# Tuning a minibinder against a maltose O-acetyltransferase

The starting design is a helical minibinder of 65 residues that lies with its third and fourth helices against loops of its target, maltose O-acetyltransferase from Bacillota.

Target sequence: MLYITAAIRIIYNFIRLTILKLFHFHGVFFRPLQLLSVRTSIDIRGRKSRLVLGNRVSARPGVTLAIRDGSLEIGDNVFFNKGCFITCHDHIKIGNDCLFGPNVIFYDHDHIYGPGKIVNKEKYTTAPVELGKNILIGANSVILRGTKIGDNCVIAAGTVVKGEIPADSIVYQKKELIIRPVVSLEPKGIS

Starting design: SEAAKEAYIAKIQAEIREIFPDDPEVREELEALLRRGQFAGFGRVLVRNSDLDENDAVDILIRYN

Computed backbone of the complex, before any changes:
Amino acid sequence: MLYITAAIRIIYNFIRLTILKLFHFHGVFFRPLQLLSVRTSIDIRGRKSRLVLGNRVSARPGVTLAIRDGSLEIGDNVFFNKGCFITCHDHIKIGNDCLFGPNVIFYDHDHIYGPGKIVNKEKYTTAPVELGKNILIGANSVILRGTKIGDNCVIAAGTVVKGEIPADSIVYQKKELIIRPVVSLEPKGIS
Amino acid sequence: SEAAKEAYIAKIQAEIREIFPDDPEVREELEALLRRGQFAGFGRVLVRNSDLDENDAVDILIRYN
Repeated sequence: MLYITAAIRIIYNFIRLTILKLFHFHGVFFRPLQLLSVRTSIDIRGRKSRLVLGNRVSARPGVTLAIRDGSLEIGDNVFFNKGCFITCHDHIKIGNDCLFGPNVIFYDHDHIYGPGKIVNKEKYTTAPVELGKNILIGANSVILRGTKIGDNCVIAAGTVVKGEIPADSIVYQKKELIIRPVVSLEPKGIS
Repeated sequence: SEAAKEAYIAKIQAEIREIFPDDPEVREELEALLRRGQFAGFGRVLVRNSDLDENDAVDILIRYN
């Protein structure tokens, strides 16, 4: 990263996070050196929302931190590649030195659904997401509510993660491609 | 087993030698991180010293497991 780009990001994020702290969000805490791209979004809604950023949190364009009455805590030296998305309604904690590939998505909630329930009348069901330190997650992975990942793990690209992952694990899912010919879609009367 | 662990490390070291033929210090740092199970650290050093990205690091770490 060029030094001028880093300086611009540090200044921009200091201003942005200070403004967020001033608009009656009593839960915004941040260390001074932030390397989030100017094209990232920090969207905080709700009076219970809490954002805690360690130092040298960095992100490429298209990353979104969306907090909706939840607590998002991110440690030091965490990197989010393009398009990563965090939506926080309960509690998401990410330890130090984590490295996330493009389009990694974090949820600590789900819509309440089941027999006799209508989704548009539902509140969220939540469970905290907790990541330890030194975790590497490949592109297009999804971290579901209630996930706990121990220290020093690597998660393969395209993995849907839930439940508890012990420290020092290599995690991947075996997937099978099903390839079938496209059924003819020619409308009658094309000539 | 320890034999499987050493085989895994050796395969990754061979690929690292192709990526960093002239950088023995980088290769040594990557090996140390690998032996300690510090996968995010491995990814950072790899990306910092090459044109590869973190997905390339993931691919390397998983390819030989």

Just ahead of helix 3, the binder's Q38 hydrogen-bonds to target N134. Within that helix, F39 rests on target N152, C153, V154 and I170, A40 meets target N134, and R44 hydrogen-bonds to the target backbone at N77, D97 and C98.

On helix 4, E54 hydrogen-bonds to target N81, and N55 to the backbone of target A139. The binder's V58 and I62 cover a nonpolar patch formed by target L136, V154, A156 and I170, and its terminal N65 also reaches I170.

All structures here are generated by a model, and every effect on binding is predicted by scoring them, with nothing measured. Each trial makes one or more swaps in the reference, meaning the leading design at that point.

## Trial 1: V47I

The binder's V47, in helix 3, has no consistent contact with the target. What does one more carbon do?

Predicted affinity rises, and V47I enters the reference. I47 just reaches target L99, while binder N55 no longer nestles against target A139. The longer side chain may extend the nonpolar edge of the interface, though so light a touch is only a partial explanation.

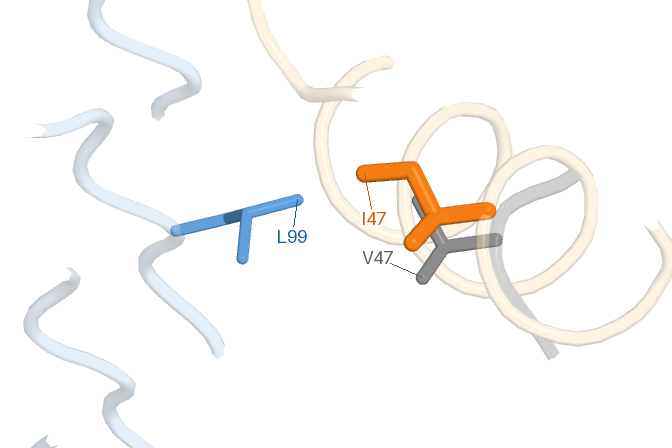
V47I beside target L99, with the old side chain in gray, the new one in orange and the target in blue. Here and below, any dashes link polar atoms that lie close in one sampled model; a bond that most other predictions lack is treated as absent in the text.

## Trial 2: A40L and R44L

In helix 3, A40 lies against target N134 and I135. R44 bonds to the target backbone at N77, D97 and C98 and leans on D97 and L99. How does the binder fare with leucine at both positions?

It is expected to be a much weaker binder, and both swaps are dropped. The model cannot place it reliably. Leucine's side chain cannot replace arginine's hydrogen bonds, and it may be too bulky for position 40, but the two effects cannot be separated.

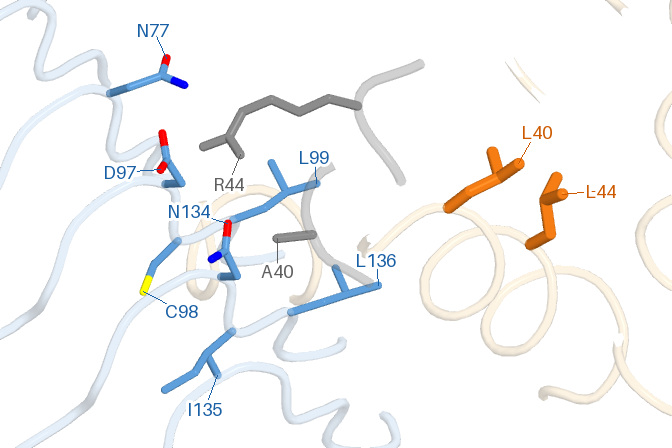
A40L and R44L, laid onto the reference pose, near target N77, D97, C98, L99, N134 and I135.

## Trial 3: V58E

V58, in helix 4, sits on target L136, V154 and A156. What happens when it becomes glutamate?

Predicted affinity falls sharply, so valine stays. No dependable binding arrangement emerges. The likely cause is that a carboxylate on this nonpolar patch would give up its surrounding water with no opposite charge to compensate.

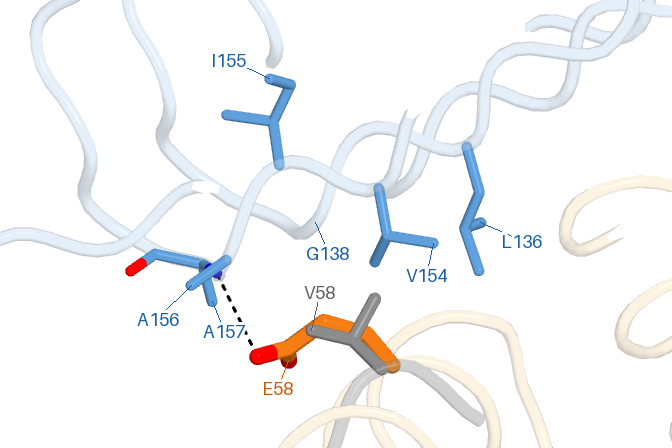
V58E among target L136, V154 and A156.

## Trial 4: K11R and F39P

K11, in helix 1, does not engage the target, while F39, early in helix 3, rests on target N152, C153 and V154. What follows from arginine at the first and proline at the second?

The variant is predicted to bind better, and both swaps are carried forward. R11 stays out of the interface, and P39 lies on target L136, N152 and V154. Binder A40 trades target I135 for C98, and binder I62 loses target Y172. Proline often suits the start of a helix and may let this one seat differently, although a contribution from K11R cannot be excluded.

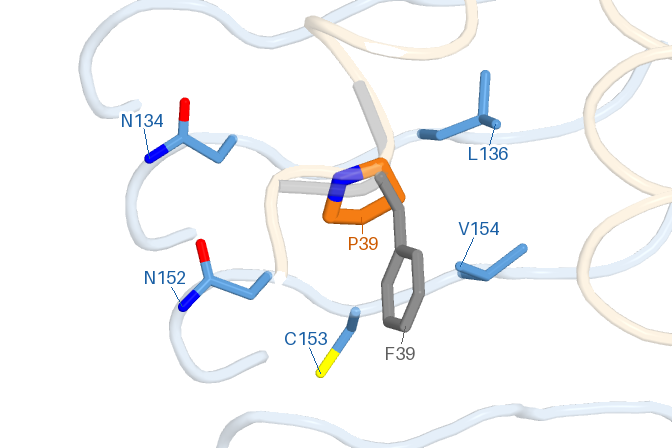
F39P near target L136, N152, C153 and V154.

## Trial 5: V58I

The binder's V58 still covers target L136, V154 and A156. How does isoleucine, similarly branched but one carbon larger, compare?

It is inferior by the score and is not kept. I58 touches the same target residues, but binder I62 loses its contact with target V154. The space seems closely matched to valine, so extra volume may disturb the neighboring fit.

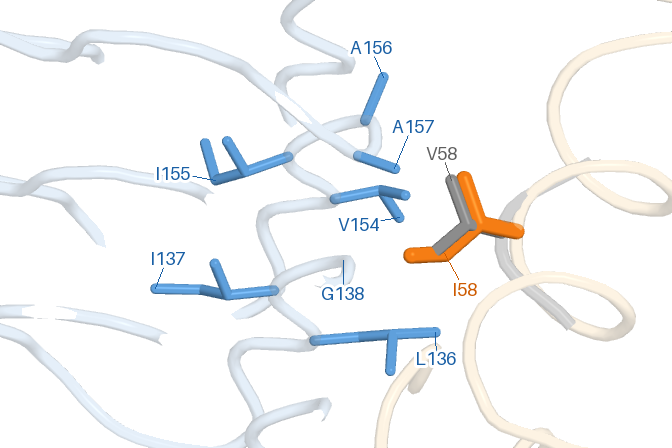
V58I against target L136, V154 and A156.

## Trial 6: G37F and E54P

G37, in the loop before helix 3, grazes target N152. E54, in helix 4, hydrogen-bonds to target N81 and lies along L99 and G101. What do phenylalanine and proline do in their places?

By the model, this variant is far less likely to bind, and the reference stands. Its position on the target becomes uncertain. Proline cannot make glutamate's hydrogen bond and may distort the helix, while phenylalanine may strain a turn suited to glycine. Either could be responsible.

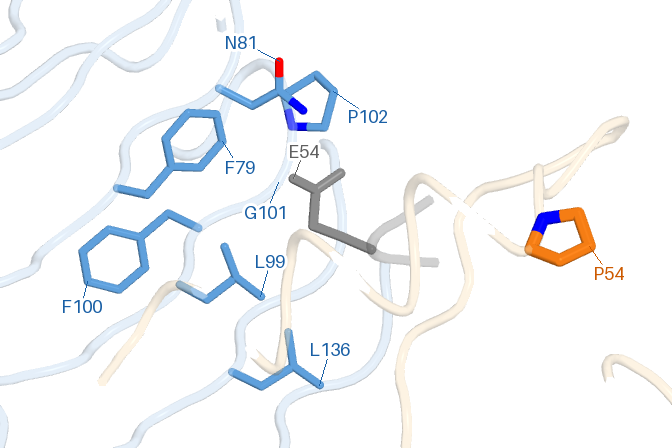
E54P, laid onto the reference pose, near target N81, L99 and G101.

## Trial 7: R17K and E28A

Neither R17 in helix 1 nor E28 in helix 2 has a lasting contact with the target. Does changing them to lysine and alanine matter?

Predicted affinity is about the same, and the reference keeps its residues. K17 and A28 also stay clear of the target, which probably explains why even the loss of a charge goes unnoticed.

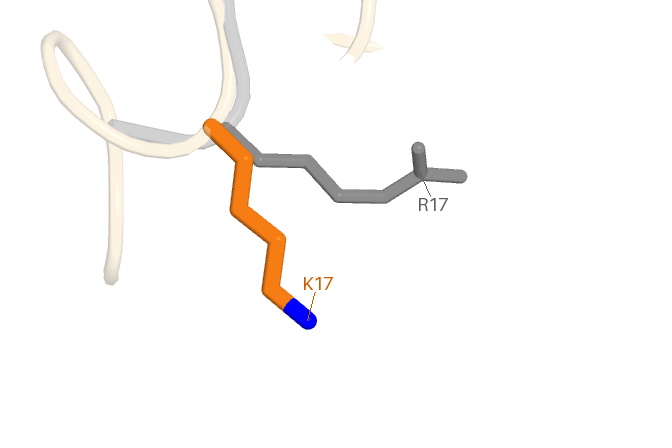
R17K, with no target residue close enough to draw.

## Trial 8: A4E

A4 lies near the start of helix 1, outside the interface. What is the effect of a negative charge here?

The variant is predicted to bind about as well as the reference, which is retained. E4 finds no partner on the target, so its charge presumably just faces water.

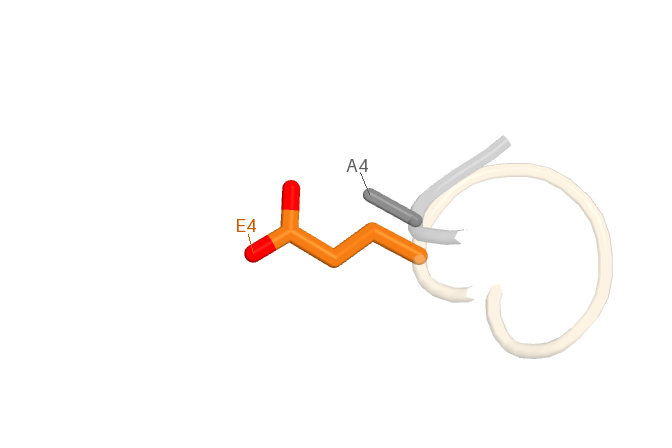
A4E, with no target residue near enough to show.

## Trial 9: R44K and A57R

R44 bonds to the target backbone at N77, D97 and C98, and A57, in helix 4, brushes target L136. What if they become lysine and arginine?

The result is expected to be a far weaker binder, and neither swap survives. The model finds no convincing way to dock it. Lysine keeps the charge but lacks arginine's broad array of hydrogen-bond donors, while R57 brings bulk and charge next to a target leucine. Both are plausible causes.

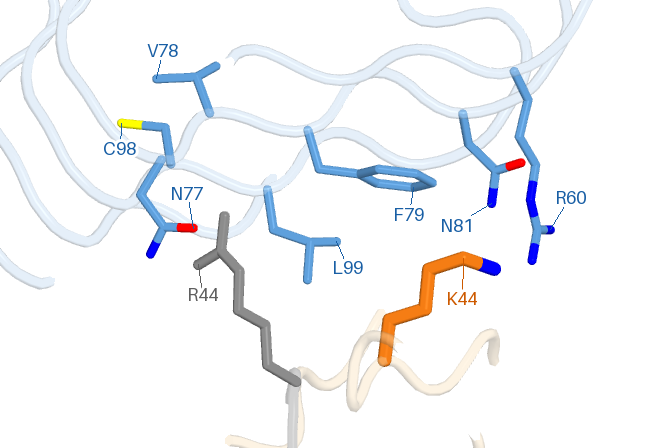
R44K near target N77, F79, C98 and L99.

## Trial 10: I16V and Y64H

I16 in helix 1 and Y64 at the end of helix 4 make no regular contact with the target. What comes of valine and histidine at these positions?

This design is superior by the score and becomes the reference. Neither new residue engages the target, and binder P39 loses its contact with target L136. The contacts do not explain the gain, and neither swap can be credited alone.

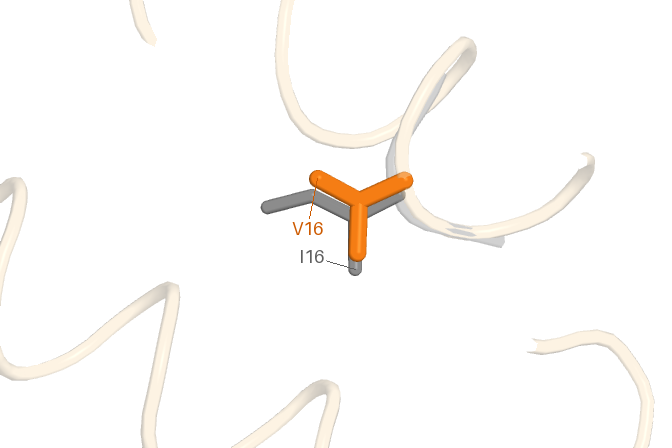
I16V, with no target residue within drawing range.

## Trial 11: G37Y and V58L

The binder's G37 now skims target N152 and D168, and V58 remains on target L136, V154 and A156. How do tyrosine and leucine fare?

Predicted affinity drops steeply, and both are discarded. No trustworthy complex is modelled. Leucine is larger than valine and branches farther out, so it may fit the patch poorly, but tyrosine in the glycine loop could also account for the loss.

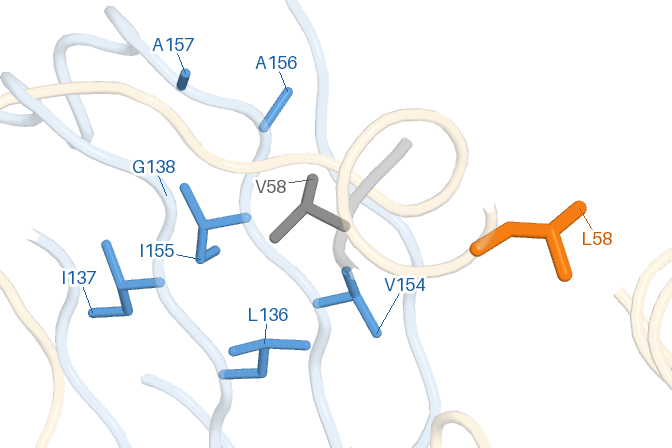
V58L, laid onto the reference pose, beside target L136, V154 and A156.

## Trial 12: G37Y and G43L

Besides G37 near target N152 and D168, the binder has G43 in helix 3, lightly touching target L99. What happens when these glycines become tyrosine and leucine?

The variant is predicted to bind much worse, so both glycines remain. Again its placement is unreliable. Glycine may allow a close approach that large side chains block. Every aromatic swap at 37 has come with a large predicted loss, though always alongside another change.

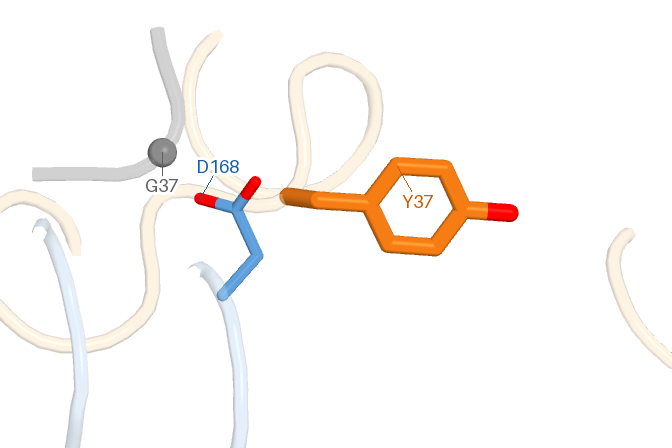
G37Y near target D168.

## Trial 13: P39Y and V58A

P39 rests on target N152 and V154, and V58 on target L136, V154 and A156. What results from enlarging the first to tyrosine and shrinking the second to alanine?

This variant is far inferior by the score and is set aside. Y39 keeps proline's partners, but A58 only grazes target L136, V154 and I155. Binder A40 loses target C98, binder L61 settles against target V154, and the backbone of binder G37 gains a hydrogen bond to target N134. Alanine probably underfills the patch, although losing proline may also cost something.

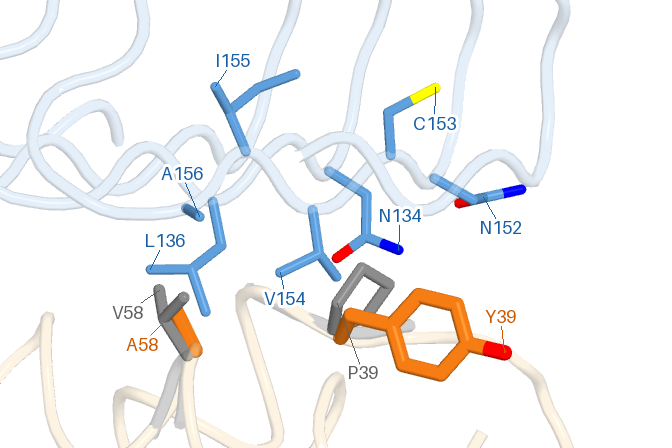
P39Y and V58A near target L136, N152, V154, I155 and A156.

## Trial 14: L61T

L61, in helix 4, makes only glancing contact with target L136, V154 and I170. How does threonine serve there?

The model makes binding much less likely, and leucine stays. The variant has no well-defined position on the target. Despite its light contacts, leucine may shield the nonpolar patch or support the binder's fold. Threonine is smaller, more polar and less at home in a helix.

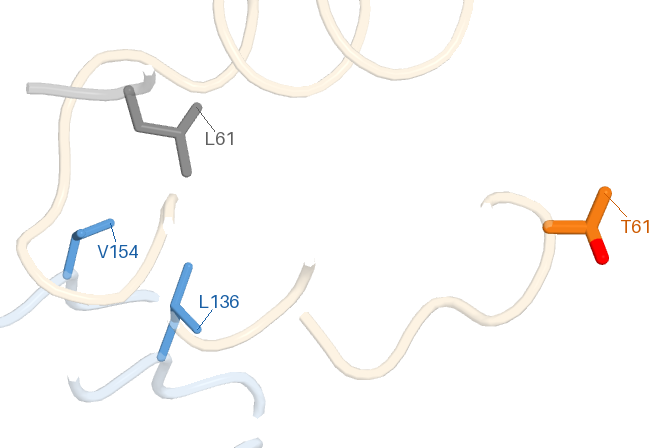
L61T, laid onto the reference pose, near target L136 and V154.

## Trial 15: P39N and I62W

P39 touches target N152 and V154, while I62, in helix 4, lies across target V154, A156 and I170. What do asparagine and tryptophan bring?

Predicted affinity falls a long way, and the reference is unchanged. N39 touches target V154 and hydrogen-bonds to the backbone of target N152, and the binder backbone at 37 and 39 bonds to target N134. W62 lies on target I170 and Y172, leaving V154 and A156, and binder E54 fits less closely against target N81. The new hydrogen bonds apparently cannot offset the altered nonpolar fit, the loss of proline, or both.

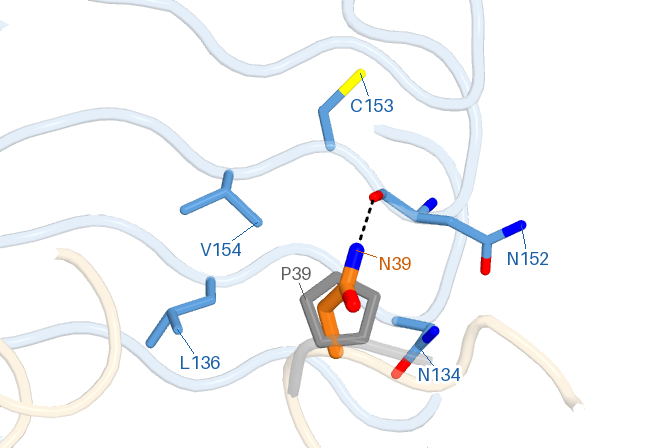
P39N near target N134, N152 and V154.

## Trial 16: R44H and I47Q

In helix 3, R44 bonds to the target backbone at N77, D97 and C98, and I47 just reaches target L99. How do histidine and glutamine compare?

The design is expected to be a much weaker binder, and neither swap is adopted. H44 touches target L99 but makes none of arginine's backbone bonds, and Q47 brushes target F79 and L99. Binder P39 regains target L136, and binder N55 closes up to target A139. Histidine is probably too short to replace arginine, though a polar residue at 47 may add to the loss.

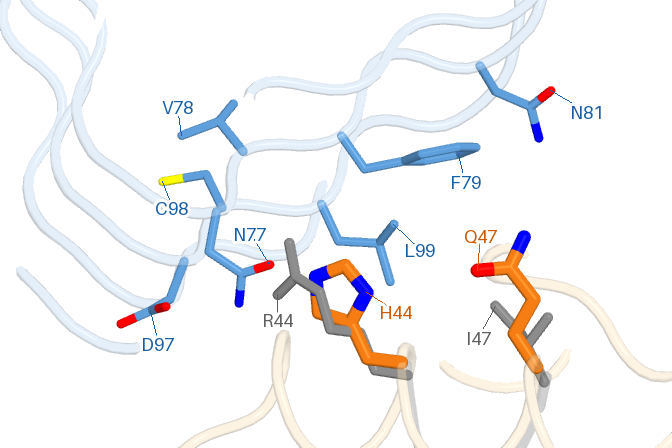
R44H and I47Q near target N77, F79, D97, C98 and L99.

## The final design

The best design overall is the reference from trial 10. It carries K11R, I16V, F39P, V47I and Y64H, has a confidently modelled interface, and is predicted to bind far better than the starting design.

Final sequence: SEAAKEAYIARIQAEVREIFPDDPEVREELEALLRRGQPAGFGRVLIRNSDLDENDAVDILIRHN

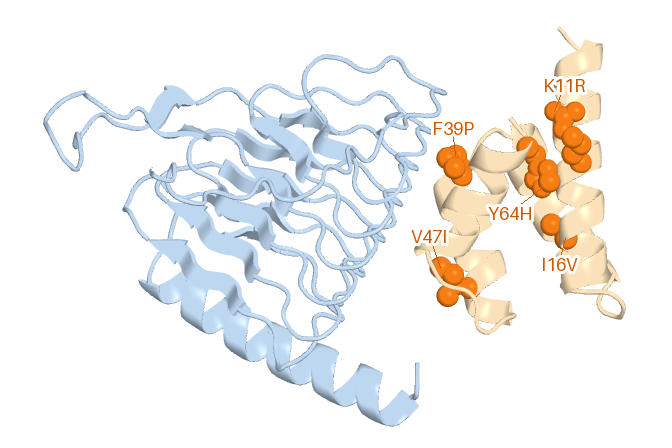
The final complex, with the target in pale blue, the binder in pale orange and the side chains that differ from the start as orange spheres.

## What this target wants from a binder

The predictions favor closely fitted nonpolar side chains on the target's L136, V154, A156 and I170 patch. Valine suits binder position 58, where both glutamate and the slightly larger isoleucine lower predicted affinity on their own. Leucine is favored over threonine at 61, and isoleucine at 62 covers the rest of the patch.

They also favor keeping the binder's polar anchors: R44 to the target backbone at N77, D97 and C98, E54 to target N81, and N55 to the backbone of target A139. Every replacement of R44 or E54 comes with a large predicted loss, though none is tested alone, and N55 is never varied.

Around these, the modelled preference is for isoleucine at binder position 47 and, on the evidence of paired swaps, for proline at 39 and small residues at 37, 40, 43 and 57. The predictions argue against bulk at those close approaches, against charge on the nonpolar patch, and against giving up a snug fit for extra hydrogen bonds.